# Side-chain replacements in a minibinder against a Legionellaceae response regulator

The target was a two-component response regulator from Legionellaceae, possibly a single domain of it.

Target sequence: MMDLAADKVDILYLEDDEVDIQSVERVFHKISSLIKIEIAKSGNQALDMLYGRNKENKIHPKLILLDINIPKMNGIEFLKELRDDSSFTDIEVFVLTAAYTSKDKLAFESLNIRGHLIKPLDYGEAIKLFWILQSM

Starting binder: SRLSAEEIFDKAMEILEELKDLSPEEREREGEKKFEELVEEMGVDEEEAERIRKIGFFTIRLEVKLEAEEAEEQQ

All structures and outcomes here were computed, so "better" and "worse" refer to predictions about the interface, never to measured affinity.

## Round 1: F9W, I55V and T59V

With F9W, I55V and T59V together, the binder scored far below the starting design, which remained the baseline. All three original residues had contacted the target's W131. F9, on binder helix 1, also lay against target G124, I127 and K128. On helix 3, I55 leaned on the tryptophan and T59 hydrogen-bonded to it.

The variant could not be placed reliably on the target. Valine lacks threonine's hydroxyl and is shorter than isoleucine, while tryptophan needs more room than phenylalanine, so any of the three could have been responsible.

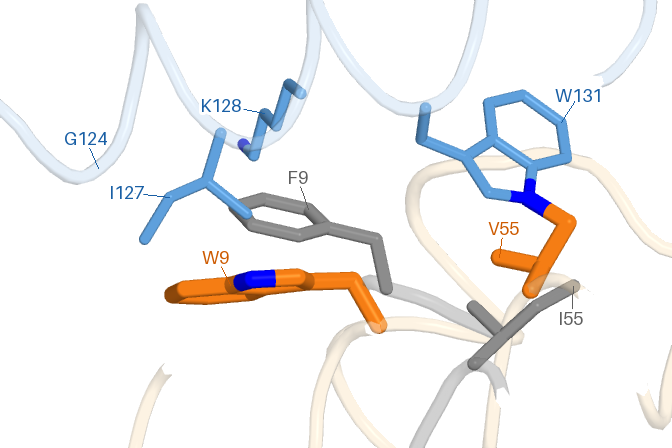
F9W and I55V near target G124, I127, K128 and W131, with old side chains in gray, new ones in orange and target residues in blue. Throughout, dashed lines are the polar contacts of just the one model drawn; some don't hold up in repeat predictions, and the text doesn't count them.

## Round 2: E6A

The replacement E6A was predicted to bind much more weakly than the baseline and was dropped. E6, on helix 1, had formed a salt bridge with target R114 and rested against K128 and I132. With alanine there, no dependable binding arrangement emerged. Cutting the side chain back to a methyl group removed both charge and reach, suggesting that at least one of them mattered greatly.

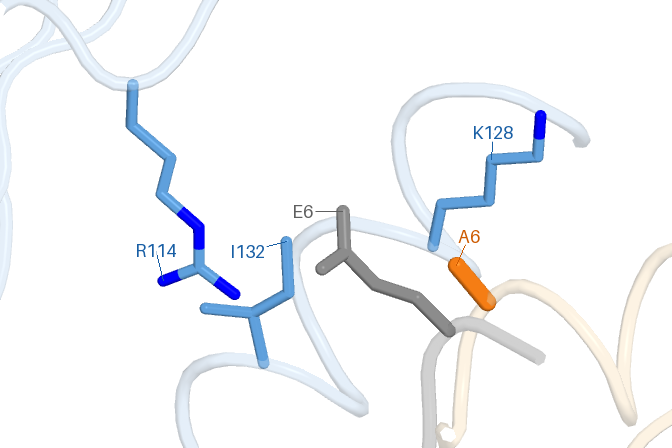
E6A beside target R114, K128 and I132.

## Round 3: E70V

E70V scored about level with the baseline and was not kept. Valine at this helix 3 position touched target Y123, just as glutamate had, while binder E73 lost its salt bridge to target K30. Apparently a small nonpolar side chain could do the job that glutamate had been doing against the ring.

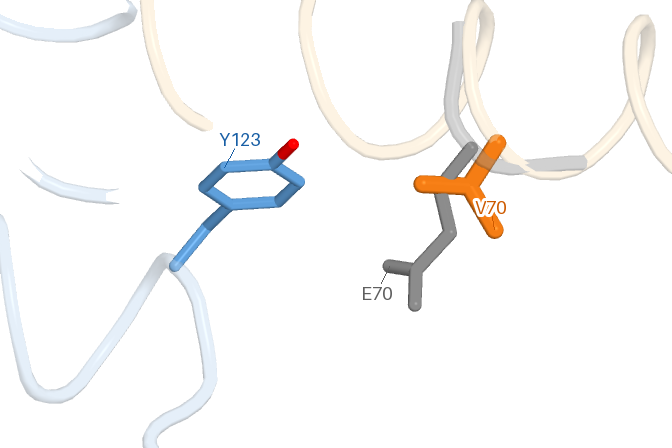
E70V next to target Y123.

## Round 4: L66Y

The binder carrying L66Y was predicted to bind worse, leaving the baseline unchanged. L66, on helix 3, had nestled against target K30 and Y123, where a leucine can cover both the hydrocarbon stem of a lysine and an aromatic ring. The tyrosine variant's position on the target was uncertain. Its long, rigid ring may have suited that space poorly.

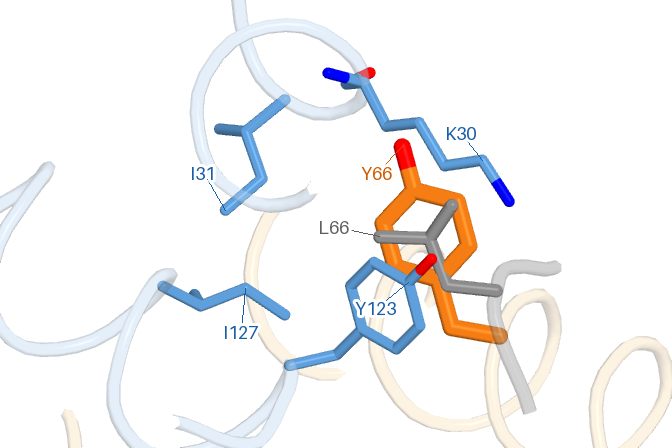
L66Y among target K30, I31, Y123 and I127.

## Round 5: E63V

E63V scored above the baseline and took its place. The glutamate, on helix 3, had only grazed target Y123, G124 and I127, whereas valine made a proper contact with I127. None of those neighbours offered a positive charge to pair with a carboxylate, so the gain plausibly came from putting a compact hydrophobic group against the isoleucine.

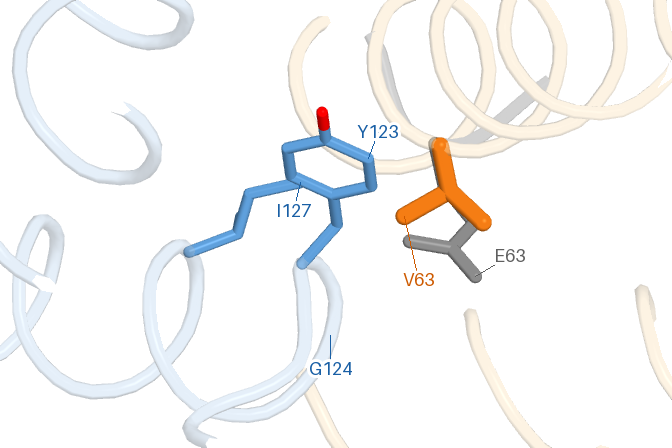
E63V near target Y123, G124 and I127.

## Round 6: F9H

With F9H, the design was predicted to bind far more tightly, and it became the baseline. In the previous model, F9 had lain against target G124, I127 and K128. Histidine kept those contacts, reached W131 and formed a hydrogen bond to the backbone of G124. Binder M13 also settled against G124.

Glycine has no side chain to shield its backbone. Histidine probably suited this spot because it offered a flat ring for packing along with nitrogens capable of hydrogen bonding, which phenylalanine lacks.

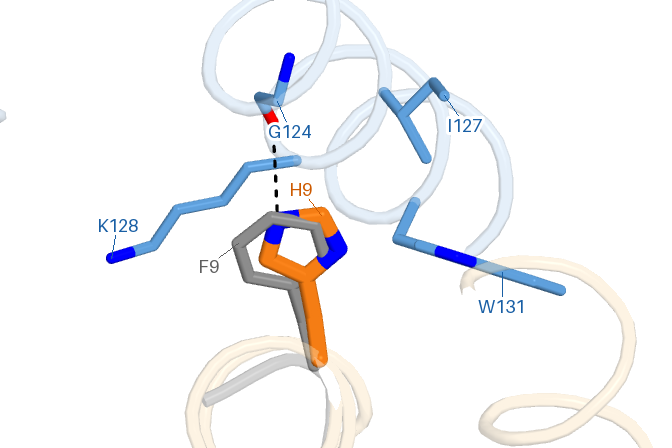
F9H with target G124, I127, K128 and W131.

## Round 7: F58M, L62Y and E67N

The combination of F58M, L62Y and E67N, all on helix 3, scored far below the baseline and was discarded. F58 had contacted target F130 and W131, but methionine retained only W131. L62 had spanned target I31 and I127, but tyrosine retained only I127. Position 67 merely brushed target Y123 before and after.

Thinner coverage of this hydrophobic surface was a plausible cause, although the loss could not be assigned to one replacement.

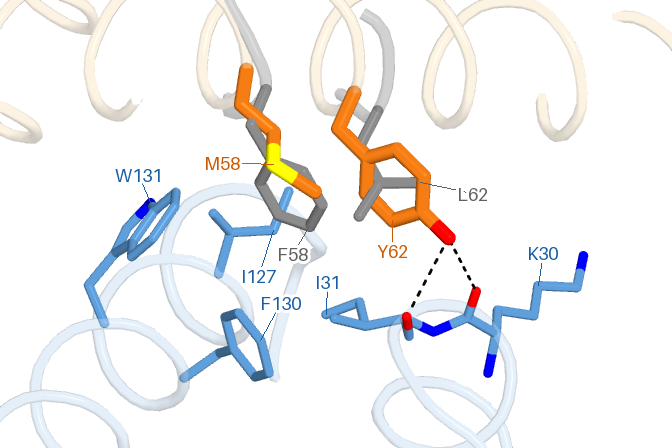
L62Y and F58M against target K30, I31, I127, F130 and W131.

## Round 8: D10E, F58A and E70D

Together, D10E, F58A and E70D left predicted binding essentially unchanged, and none was carried forward. On helix 1, D10 had formed a salt bridge with target K128, which the longer glutamate hardly reached. Alanine at 58 stayed in touch with target W131 but lost F130. Meanwhile, D70 kept the contact with target Y123, added a hydrogen bond to it and formed salt bridges with target R26 and K30.

Gains at 70 may have offset losses elsewhere. The result also showed that the ring at 58 was dispensable in this combination.

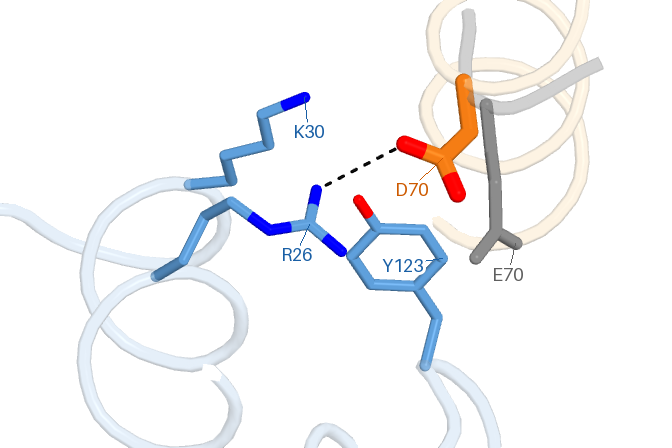
E70D facing target R26, K30 and Y123.

## Round 9: H9R, F58M and E70M

The variant with H9R, F58M and E70M was predicted to bind much worse, so the baseline stood. No trustworthy complex was obtained. The replacements removed the histidine that bonded to the target's G124 backbone, the ring that met F130 and W131, and the glutamate beside Y123. Arginine at 9 would have brought a long, positive side chain close to target K128, a possible problem that this round did not isolate.

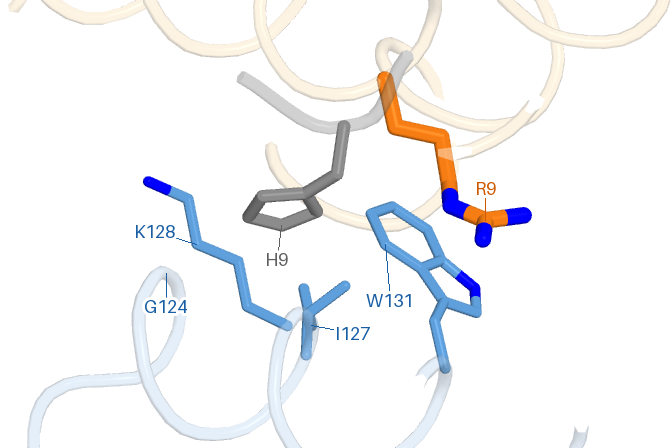
H9R near target G124, I127, K128 and W131.

## Round 10: S4T, L62M and E70D

S4T, L62M and E70D together scored above the baseline, and all three were carried forward. Position 4, in a binder loop, had no persistent target contact as serine or threonine. M62 only skimmed target K30, I31 and I127, whereas leucine had sat firmly against both isoleucines. D70 again added salt bridges with target R26 and K30 and a hydrogen bond to Y123.

The shorter acid seemed to hold its carboxylate where these polar groups could converge on it. That made E70D the likeliest contributor, though it was not tested alone.

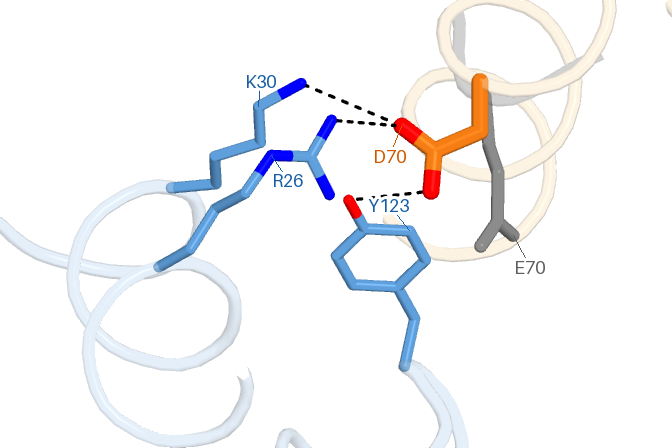
E70D with target R26, K30 and Y123.

## Round 11: E6R, H9N and M62F

With E6R, H9N and M62F, predicted binding was far weaker, and the baseline was retained. By then, binder E6 was forming salt bridges with both target R114 and K128, so arginine would have put a positive charge beside positive partners. Asparagine at 9 could still hydrogen-bond in principle but had no ring, and phenylalanine added bulk at the lightly engaged position 62. The model gave no reliable placement from which to separate these effects.

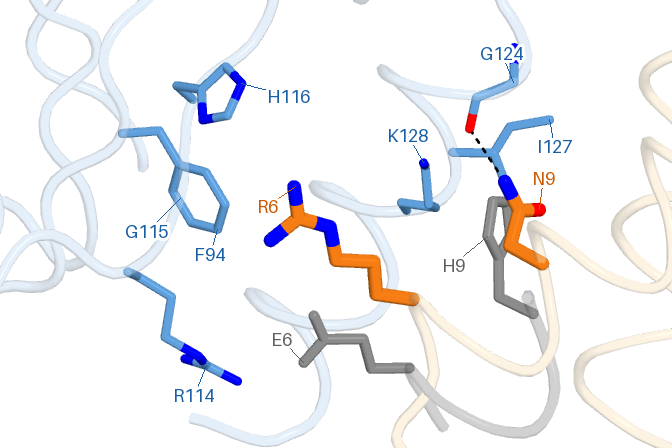
H9N and E6R near target F94, R114, G115, H116, G124, I127 and K128.

## Round 12: E6L

E6L scored below the baseline and was set aside. Leucine preserved the packing against target K128 and I132 but could not form the salt bridges to R114 and K128. Binder M62 gained contact with target I127, without rescuing the result. Alongside E6A, this suggested that filling the space at position 6 was useful but did not substitute for the negative charge.

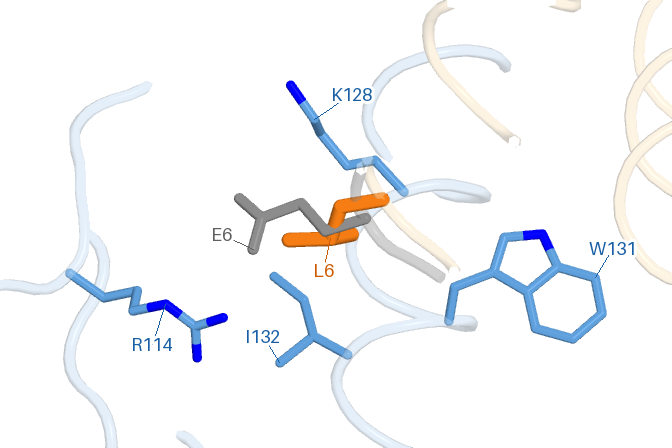
E6L beside target R114, K128, W131 and I132.

## Round 13: E6D, D10E and L66R

The set E6D, D10E and L66R was predicted to bind far worse and was not adopted. D6 still paired with target R114 and touched I132, but no longer engaged K128. E10 maintained its position's salt bridge with K128. R66 stayed against target K30 and Y123 and added a hydrogen bond to the K30 backbone. Elsewhere, binder H9 lost target W131, while M62 gained I127.

Aspartate may have been too short at 6, or arginine unwelcome beside the target's lysine. The new hydrogen bond did not make up for whatever was lost.

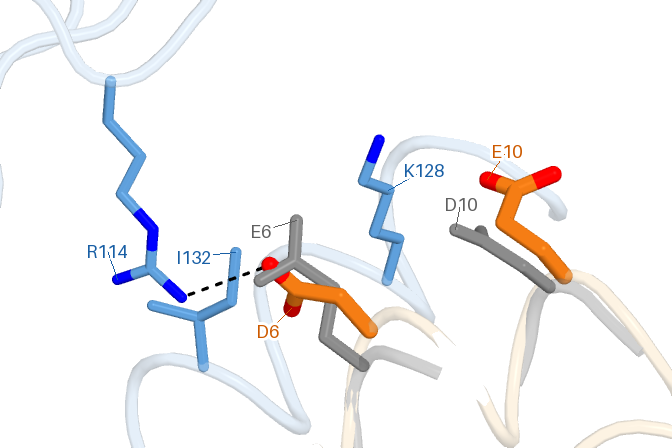
E6D and D10E near target R114, K128 and I132.

## Round 14: H9F, K34R and Q74R

Combining H9F, K34R and Q74R produced a design that scored below the baseline, which stayed in place. Neither position 34 on helix 2 nor position 74 on helix 3 had a lasting target contact before or after. F9 lay against target G124, I127 and K128, but lacked histidine's backbone hydrogen bond and its contact with W131.

Binder M13 also lost target G124, and D70 lost its salt bridge to R26 and hydrogen bond to Y123, although F58 gained I31 and M62 gained I127. The decline agreed with the preference for histidine in round 6, but the arginines could have contributed.

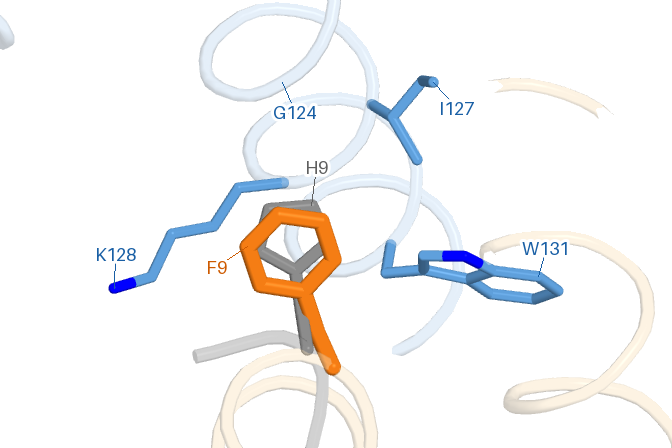
H9F with target G124, I127, K128 and W131.

## Round 15: E6Y

E6Y was predicted to bind more weakly than the baseline and was not retained. Like leucine, tyrosine rested against target K128 and I132 while giving up the salt bridges to R114 and K128. Its ring and hydroxyl apparently could not stand in for a carboxylate at this basic patch.

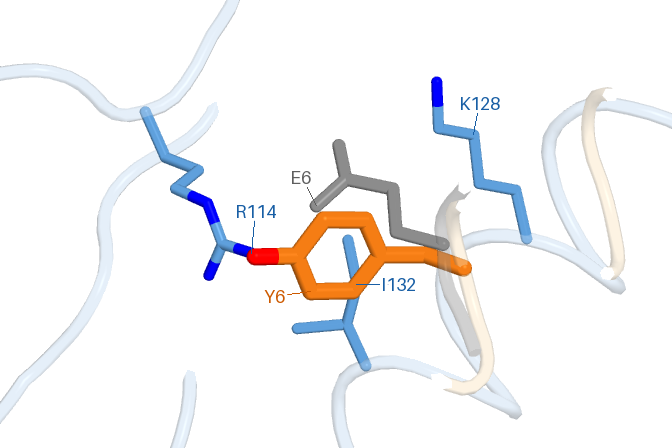
E6Y beside target R114, K128 and I132.

## Round 16: E73K

E73K scored about the same as the baseline, so glutamate stayed. Near the end of helix 3, salt bridges with target R26 and K30 gave way to a lysine close to those same positive residues, and binder V63 lost its contact with target I127. The contacts did not explain why this cost so little. Perhaps the flexible side chains could point into solvent while binder D70 supplied the nearby negative charge.

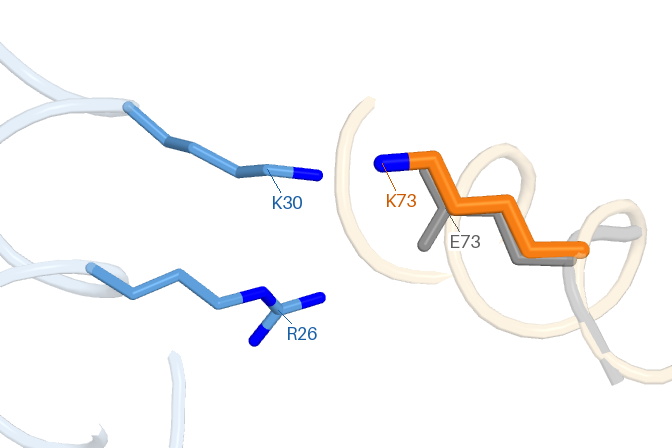
E73K near target R26 and K30.

## Round 17: L66V

The L66V variant scored far below the baseline and was discarded. Valine still touched target K30 and Y123. Binder E6 lost its salt bridge with target K128, while M62 gained contact with I127 and E69 paired with K30.

These changes did not clearly account for so large a drop. Valine is shorter than leucine and less favourable in a helix, so a looser fit or local strain was possible. Together with L66Y, the result suggested that this position was selective about shape.

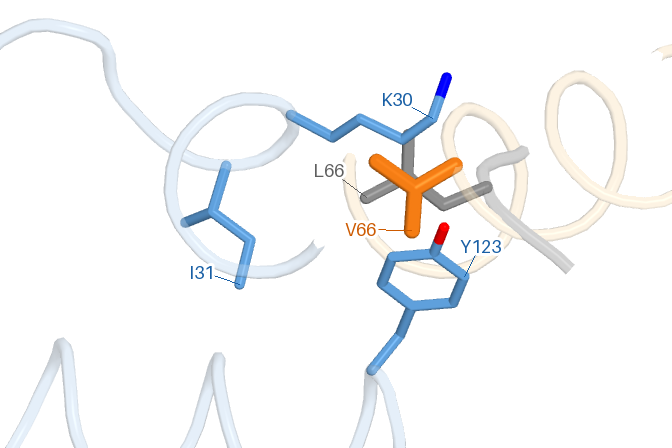
L66V among target K30, I31 and Y123.

## The final design

The best design was the one from round 10, carrying S4T, F9H, L62M, E63V and E70D. It scored far above the starting binder, and its interface was modelled with confidence.

Final binder: SRLTAEEIHDKAMEILEELKDLSPEEREREGEKKFEELVEEMGVDEEEAERIRKIGFFTIRMVVKLEAEDAEEQQ

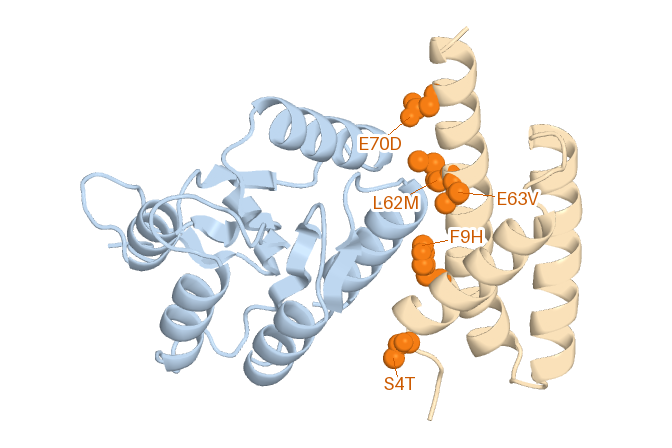
The whole final complex, with the target in pale blue, the binder in pale orange and side chains that differ from the start as orange spheres.

## What the predictions favored against this target

On binder helix 1, the predictions favored glutamate at 6, reaching target R114 and K128, and histidine at 9, combining ring packing with a hydrogen bond to the target's G124 backbone. Every neutral residue tried at 6 was predicted to bind worse. Binder D10 also paired with K128, and M13 covered G124.

On helix 3, they favored valine at 63 against target I127 and leucine at 66 against K30 and Y123. Aspartate at 70 engaged target R26, K30 and Y123, though its benefit was inferred only from combinations. Binder A5, I55, F58 and T59 surrounded target W131, with T59 providing a hydrogen bond, but none was tested individually. Position 73 tolerated even a charge reversal.

The changes to avoid, on these predictions, were removing the acid at 6, returning to phenylalanine at 9, and exchanging L66 for tyrosine or valine. Large aromatics at 62 and tryptophan, arginine or asparagine at 9 were also suspect, although they appeared only alongside other replacements.